User: The target is a restriction system Mrr-like N-terminal domain-containing protein from Bacteria candidate phyla.

Target sequence: MQKNSTKIANFSVNDLILFCIHSIVLNSEQCSFERLVKECFTLFPDTLKFSRYPIWPDSRKLDRPLRALRSEKLIIGDSKNYFILTKTGEEKALEVAKSLRQGKLL

Starting minibinder: SARDELFDDFTRLFRTIRRLLARGASEFTDDHIDILAAKAYFLRQRARQAGSEELLRRARAFFRRLRRVAA

The predicted pose of the binder on its target:
């Protein structure tokens, strides 16, 4: 249990990635894999950094979470094109955002 | 640079509010406020780590804008 490795202890990596996908789409941007890596590293750098080179993202950390999100029908698409949220995925991402706001985001 | 990228990220947040409001005030919901507030919080944390008063002022301006829209 790596609670100290994230400041957002009540959220899985999957939840945070789902939130990032929604954030990109809300910006009217296409959620390519590369754009998602940038967003996740911008918002949650400690989750994605290389242990030896912490200023660089380790995009491999997205592979398993993205497979899980697709398997749960929360997103569709793939790393060679782009991702979009399903209706259920949008609802879950919103739940994450509400919880982040209630957890003293300000 | 990292500071320039953060400034661009805040600029995009302001554009997103403007774009959503242009679709109609009823299209700008509490759901949008939750997403934008959470993202701005993380960007403010990055602005603090960068030690940039300009970026922190930008963050404060964004939260003021968001509160006015939410009212």
């Amino acid at each position: 249990m790596q609670k100290n490795s994230t400041k957002i202890a009540n959220f899985s990596v999957n939840d945070l990635i789902l939130f990032c996908i929604h954030s990109i789409v809300l910006n009217s941007e296409q959620c390519s894999f590369e754009r998602l890596v940038k967003e996740c590293f911008t918002l949650f750098p400690d989750t994605l950094k290389f242990s030896r080179y912490p200023i660089w993202p380790d995009s491999r950390k997205l592979d398993r979470p993205l497979r899980a999100l697709r398997s749960e029908k929360l997103i569709i698409g793939d790393s060679k094109n782009y991702f979009i949220l399903t209706k259920t995925g949008e609802e879950k991402a919103l739940e994450v955002a509400k919880s982040l706001r209630q957890g003293k985001l300000l | 640079s990292a500071r320039d990228e953060l400034f661009d990220d805040f600029t995009r947040l302001f554009r997103t509010i403007r774009r959503l409001l242009a679709r109609g005030a009823s299209e700008f919901t509490d759901d949008h406020i939750d997403i934008l507030a959470a993202k701005a919080y993380f960007l403010r944390q990055r602005a603090r780590q960068a030690g940039s008063e300009e970026l922190l002022r930008r963050a404060r301006a964004f939260f003021r804008r968001l509160r006015r829209v939410a009212a």

All structures and effects here come from comparing predicted complexes, not from measurement. Does the Leu20Tyr candidate show enhanced affinity over the starting design?

Model: No, predicted affinity is diminished. Leu20, on the binder's first helix, only grazes the target's Leu26. With tyrosine there is no reliable pose, so the contacts cannot explain the loss, though the larger ring may fit poorly. The starting design remains the running best.

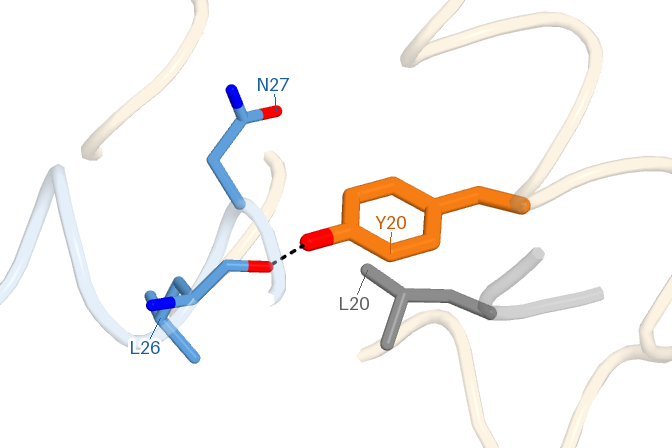
Leu20Tyr near target Leu26 and Asn27, with the old side chain gray, the new one orange and target residues blue. The close-ups each come from a single predicted structure, whose polar contacts are dashed; some don't hold up in repeat predictions, and the text doesn't count them.

User: After Tyr41Arg, how well does this binder bind?

Model: Better than before, by prediction. Tyr41, on the binder's second helix, rests against Leu105 in the target's C-terminal tail. Arginine keeps that contact, lies along target Arg101 and hydrogen-bonds to the backbone of Leu100, Arg101 and Gly103. Its long, hydrogen-donating side chain probably suits the carbonyls exposed where the target helix ends. This becomes the running best.

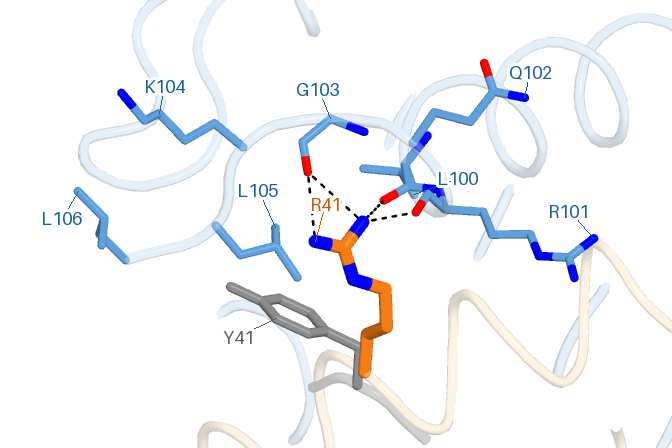
Tyr41Arg beside the target stretch from Leu100 to Leu106.

User: Comment on whether Ile35Leu/Ala38Ser favours or disfavours binding to the target.

Model: It strongly disfavours predicted binding and is dropped. On the second helix, Ile35 nestles against target His22, Leu26 and Leu94, while Ala38 meets target Phe19, Ala97 and Arg101. The candidate cannot be placed with confidence. Altered branching or a hydroxyl in this largely hydrophobic patch could be responsible, but the effects cannot be separated.

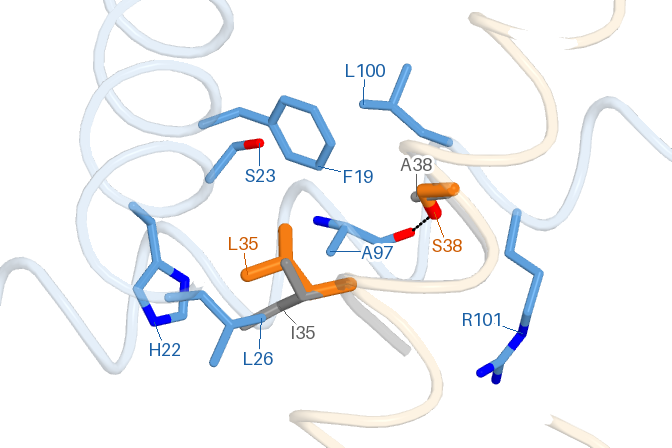
Ile35Leu/Ala38Ser among target Phe19, His22, Leu26, Ala97 and Arg101.

User: Does Asp34Gln show enhanced affinity over the running best?

Model: No, computed affinity is greatly diminished. Asp34, on the second helix, touches target Lys98 and forms a salt bridge with Arg101. Glutamine still reaches both, but offers a neutral hydrogen bond in place of the bridge. The lost charge, the extra length or both may outweigh a new contact between binder Ile35 and target Phe19.

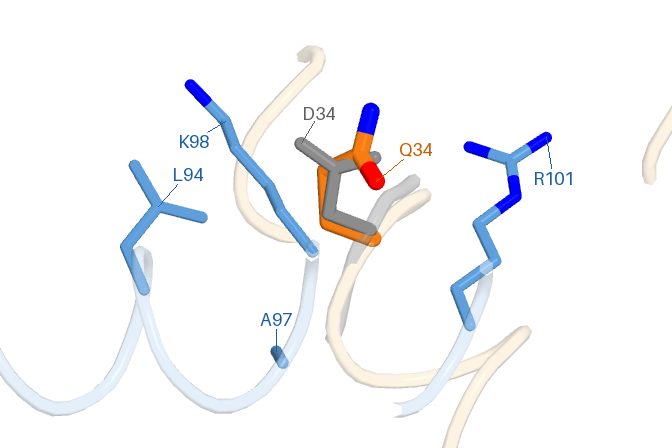
Asp34Gln beside target Lys98 and Arg101.

User: How well does the binder bind after His32Trp/Arg46Asp?

Model: Much less well, the predictions suggest. Toward opposite ends of the second helix, His32 touches target Leu26, while Arg46 lies against target Thr42 and Pro45 and hydrogen-bonds to the backbone of target Leu43. No dependable pose emerges for the candidate. Aspartate might ease repulsion from target Lys7, but cannot donate that hydrogen bond. The bulky tryptophan could also be responsible.

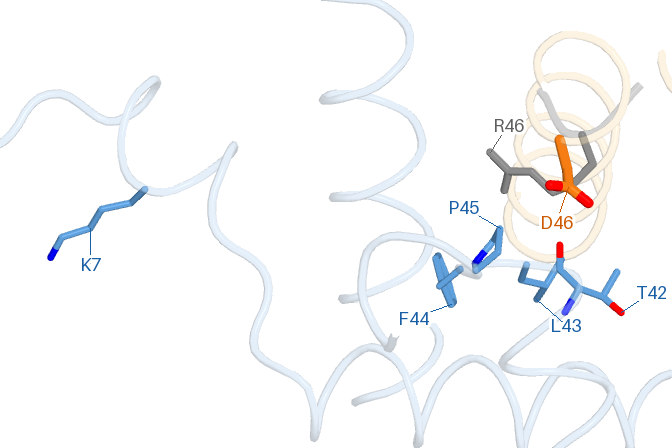
Arg46Asp near target Lys7, Thr42, Leu43 and Pro45.

User: Does Ala37Leu/Arg41Ala favour or disfavour binding?

Model: It heavily disfavours modelled binding. Ala37, on the second helix, sits against target Arg101, where leucine may be crowded. Alanine at binder position 41 cannot make arginine's hydrogen bonds to the target backbone. Either could matter, and the new arrangement is too uncertain to say more. Arg41 stays.

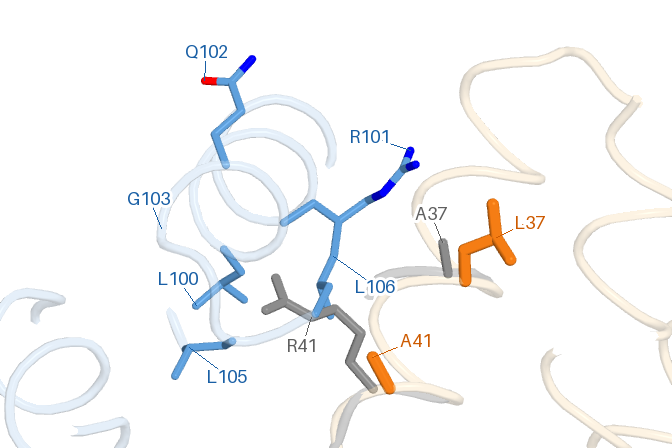
Ala37Leu/Arg41Ala beside target Leu100, Arg101, Gly103 and Leu105.

User: Is affinity enhanced over the running best with Asp31Val?

Model: No, it is predicted to fall. Asp31, early in the second helix, touches target Leu94, and valine does too. Elsewhere, binder Arg19 gains a hydrogen bond to target Asn27, and binder Ile35 trades target Leu94 for Ser23. Binder Thr16 and Leu43 lose their packing against target Leu26 and Leu43, respectively. The branched side chain may shift how the helices sit.

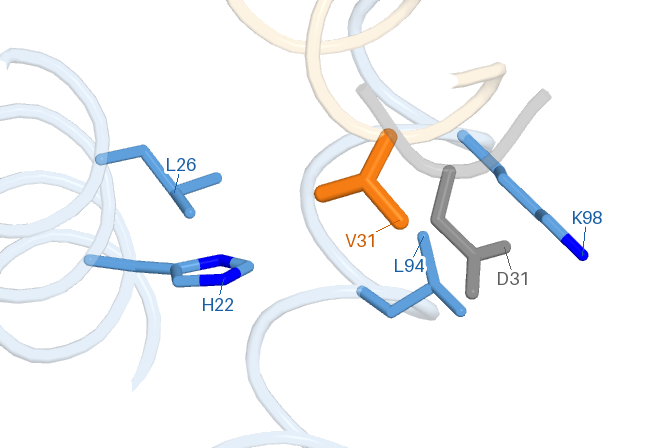
Asp31Val near target His22, Leu26, Leu94 and Lys98.

User: After Arg46Lys, how well does this binder bind?

Model: It is expected to bind far less well, and its placement becomes uncertain. Lysine keeps the positive charge, so charge alone seems insufficient. Arginine's reach and flat guanidinium group probably help it bond to the backbone of target Leu43 while resting against Thr42 and Pro45.

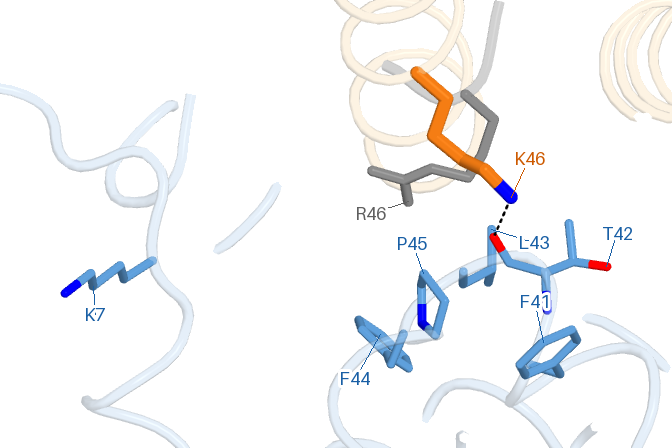
Arg46Lys beside target Lys7 and Phe41 through Pro45.

User: Comment on whether Asp31Met favours or disfavours binding.

Model: It sharply disfavours predicted binding. Binder Asp31 lies against target Leu94, which might seem a natural partner for methionine, yet no convincing pose results. A hydrophobic neighbour apparently does not guarantee that a hydrophobic swap will help.

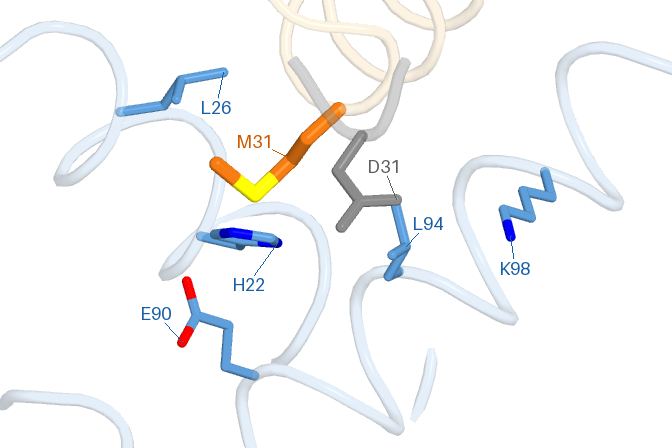
Asp31Met near target His22, Glu90, Leu94 and Lys98.

User: Does Ile33Val show enhanced affinity over the running best?

Model: Yes, modelled affinity is enhanced. This second-helix position lies at the edge of the interface, where isoleucine and the smaller valine both merely brush target Arg101. The contacts do not explain the gain. Val33 joins Arg41 in the running best.

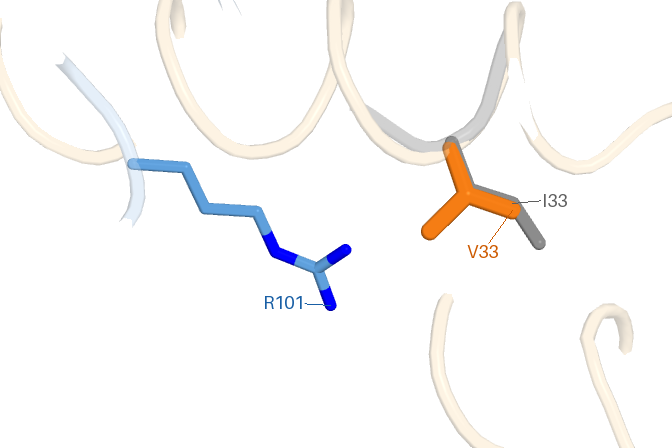
Ile33Val near target Arg101.

User: How well does the binder bind after Arg19His/Asp31Leu?

Model: Far less well, according to the prediction. Arg19, on the first helix, touches and hydrogen-bonds to Ser28 in a target loop, while binder Asp31 meets target Leu94. The candidate has no trustworthy pose. Histidine may be too short for the loop, and leucine echoes the earlier hydrophobic swaps at position 31, but neither can be singled out.

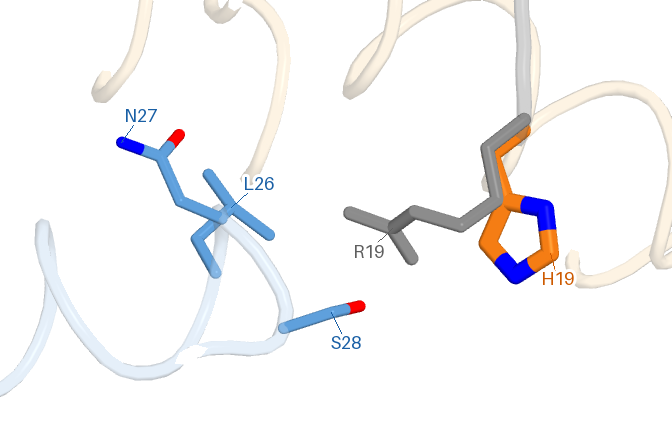
Arg19His laid onto the earlier design's pose, beside target Leu26, Asn27 and Ser28.

User: Does Asp34Asn/Gln45Glu favour or disfavour binding to the target?

Model: It favours predicted binding, and both swaps are carried forward. Asn34 replaces the salt bridge to target Arg101 with a hydrogen bond, keeps touching Lys98 and adds Ala97. Further along the second helix, Gln45 has no steady partner, whereas Glu45 hydrogen-bonds to target Thr6. Binder Ala38 also picks up target Leu100. Neither swap can take sole credit, but a charge at position 34 appears dispensable here, hinting that glutamine's length is part of its problem.

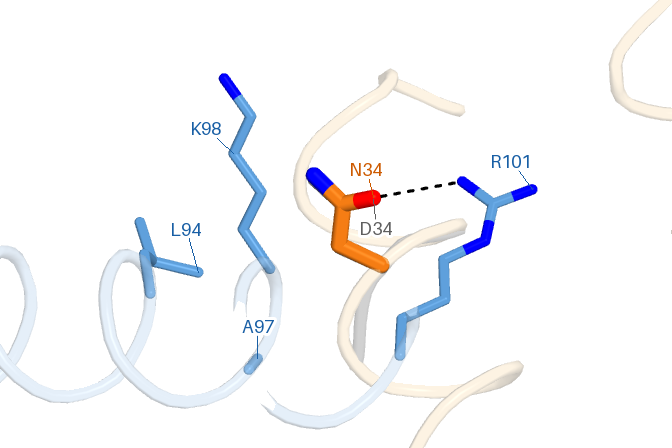
Asp34Asn beside target Leu94, Ala97, Lys98 and Arg101.

User: Does the Ala38Val/Phe42Met candidate show enhanced affinity over the running best?

Model: Yes, computed affinity rises, making it the running best. Val38 brings more hydrophobic bulk to alanine's partners, target Phe19, Leu100 and Arg101. A helical turn away, Phe42 touches target Ile8, Phe44, Leu100 and Leu105, whereas Met42 settles against target Leu43 and Phe44.

Binder Ile35 and Lys39 gain contact with target Phe19, and binder Asn34 with target Arg101. In exchange, Ile35 leaves target Ala97, and Lys39 loses target Leu43 and its salt bridge to Glu39. Flexible methionine may make room for the larger valine, though their contributions are not isolated.

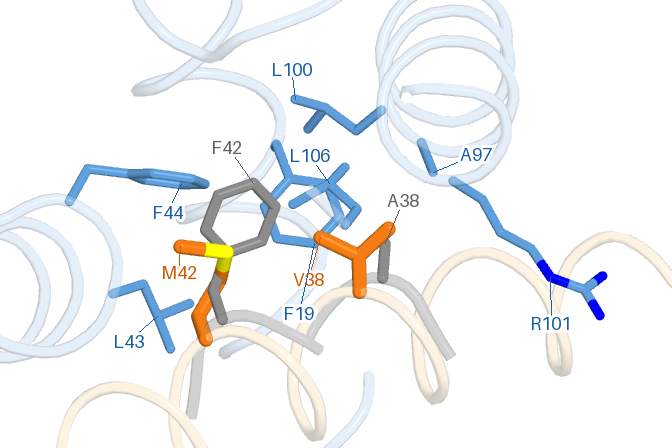
Ala38Val/Phe42Met among target Phe19, Leu43, Phe44, Leu100 and Arg101.

User: After Arg19His/Arg41Val, how well does this binder bind?

Model: Less well than before, by prediction. In the running best, Arg19 hydrogen-bonds to target Ser28 and the backbone of Leu26 and Asn27, while histidine only skims Ser28. Binder Arg41 bonds to the backbone of target Leu105 and lies against Leu105 and Leu106, while valine keeps just the Leu105 packing. Binder Lys39 also trades hydrogen bonds for the salt bridge to target Glu39. The lost hydrogen bonding plausibly explains the decline.

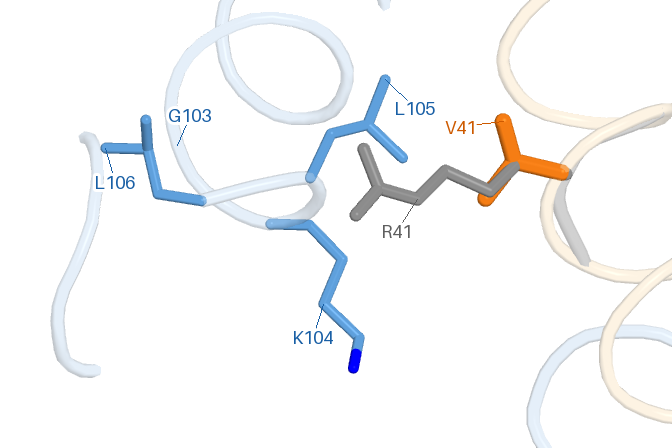
Arg41Val beside target Gly103 through Leu106.

User: Comment on whether Ile35Phe favours or disfavours binding.

Model: It disfavours modelled binding. Binder Ile35 fits among target Phe19, His22, Leu26 and Leu94. Phenylalanine keeps these and adds Ser23 and Ala97, but binder Lys39 loses its hydrogen bond to the backbone of target Ser23 and pairs with Glu39. The ring may be too large for the site, despite touching more of it.

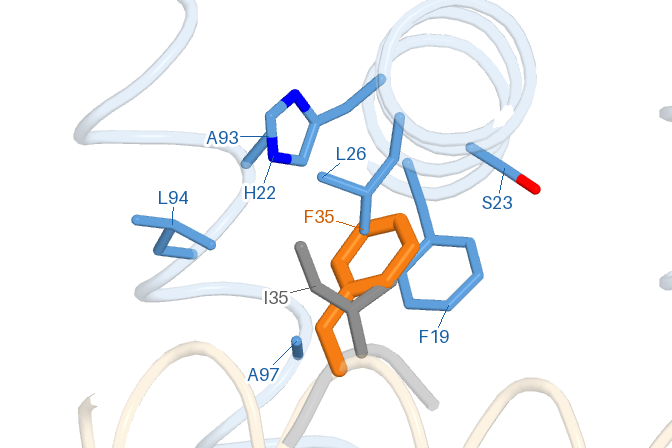
Ile35Phe among target Phe19, His22, Ser23, Leu26, Leu94 and Ala97.

User: Does Arg46Trp enhance affinity over the running best?

Model: No, expected affinity is greatly diminished. Binder Arg46 now hydrogen-bonds to the backbone of target Thr42 and leans on Pro45. Tryptophan leaves the pose unresolved. Its rigid ring probably cannot reproduce arginine's reach and bonding geometry.

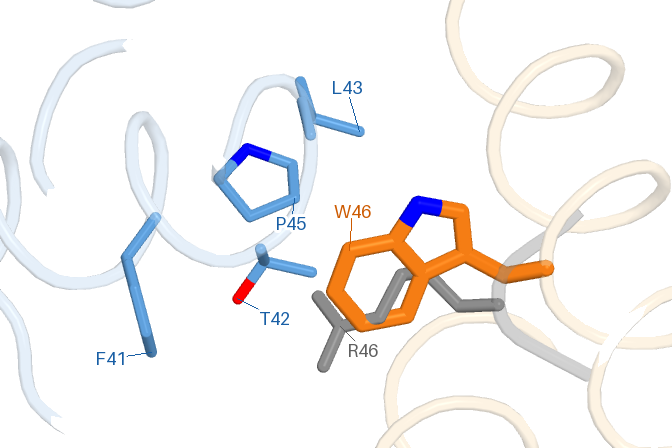
Arg46Trp near target Phe41, Thr42, Leu43 and Pro45.

User: How well does the binder bind after Arg12His?

Model: It is predicted to bind less well. Arg12, on the first helix, sits near the positive target residues Arg35 and Lys38. Histidine removes that apparent repulsion but makes only glancing contact with target Asn27. Meanwhile, binder Lys39 gains target Glu39 and Leu43, losing its packing against Phe19 and Ser23 and its bond to the Ser23 backbone. The cost may therefore be indirect.

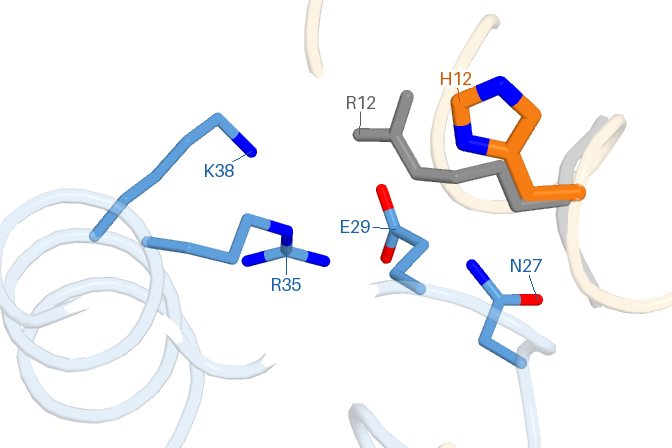
Arg12His near target Asn27, Glu29, Arg35 and Lys38.

User: Does Asp31Thr favour or disfavour binding?

Model: It disfavours predicted binding. Threonine retains the contact with target Leu94, but binder Lys39 again loses its bond to the backbone of target Ser23. Aspartate often stabilises the beginning of a helix, which might explain why polar and hydrophobic replacements alike fare worse.

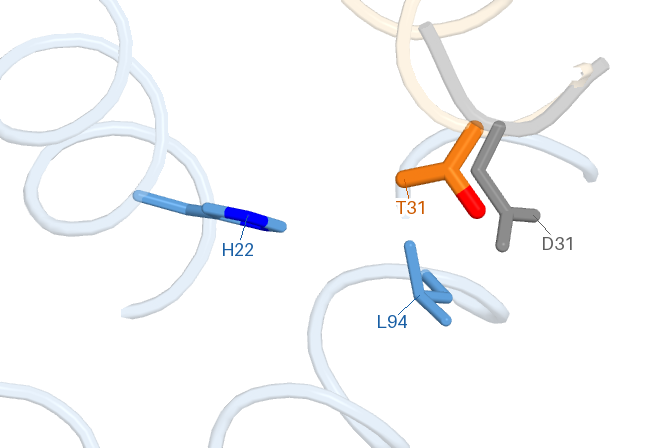
Asp31Thr beside target His22 and Leu94.

User: Which design is best overall, and what does this target want from a binder?

Model: The best carries Ile33Val/Asp34Asn/Ala38Val/Tyr41Arg/Phe42Met/Gln45Glu. It is predicted to bind far better than the start, with a confidently modelled interface.

Final sequence: SARDELFDDFTRLFRTIRRLLARGASEFTDDHVNILAVKARMLRERARQAGSEELLRRARAFFRRLRRVAA

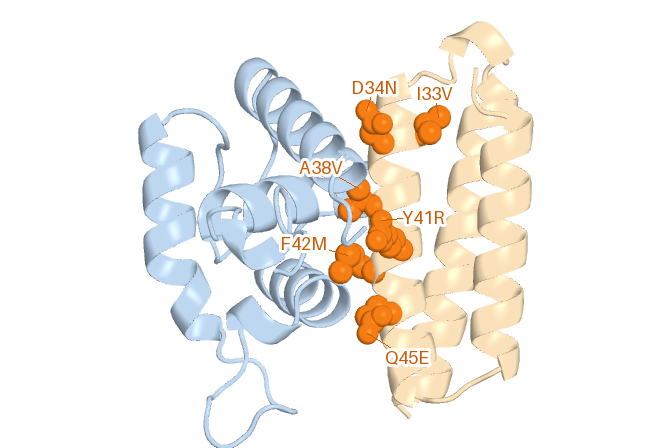
The whole final complex, with the target pale blue, the binder pale orange and side chains that differ from the start as orange spheres.

The predictions favour moderately sized hydrophobic side chains along the binder's second helix. Ile35, Val38 and Met42 cover the target surface around Phe19, Leu26, Phe44, Leu94 and Leu100. Beside them, a short polar residue at binder position 34 meets target Arg101, and binder Lys39 hydrogen-bonds to target Ser23 and Asn27. Val38 with Met42, and Asn34 with Glu45, are supported only as pairs, while Val33 helps for no visible reason.

Around that core, the predictions favour arginines that reach the target backbone: binder Arg19 near target Asn27, Arg41 at the target's tail and Arg46 near target Thr42. The evidence is clearest at positions 41 and 46, where single swaps isolate the effect.

They argue against shortening those arginines, putting aromatic rings at binder positions 20, 35 or 46, or lengthening position 34 to glutamine. Binder Asp31 and Arg12 are also worth keeping: although they look mismatched to their neighbours, every replacement tried lowers predicted binding.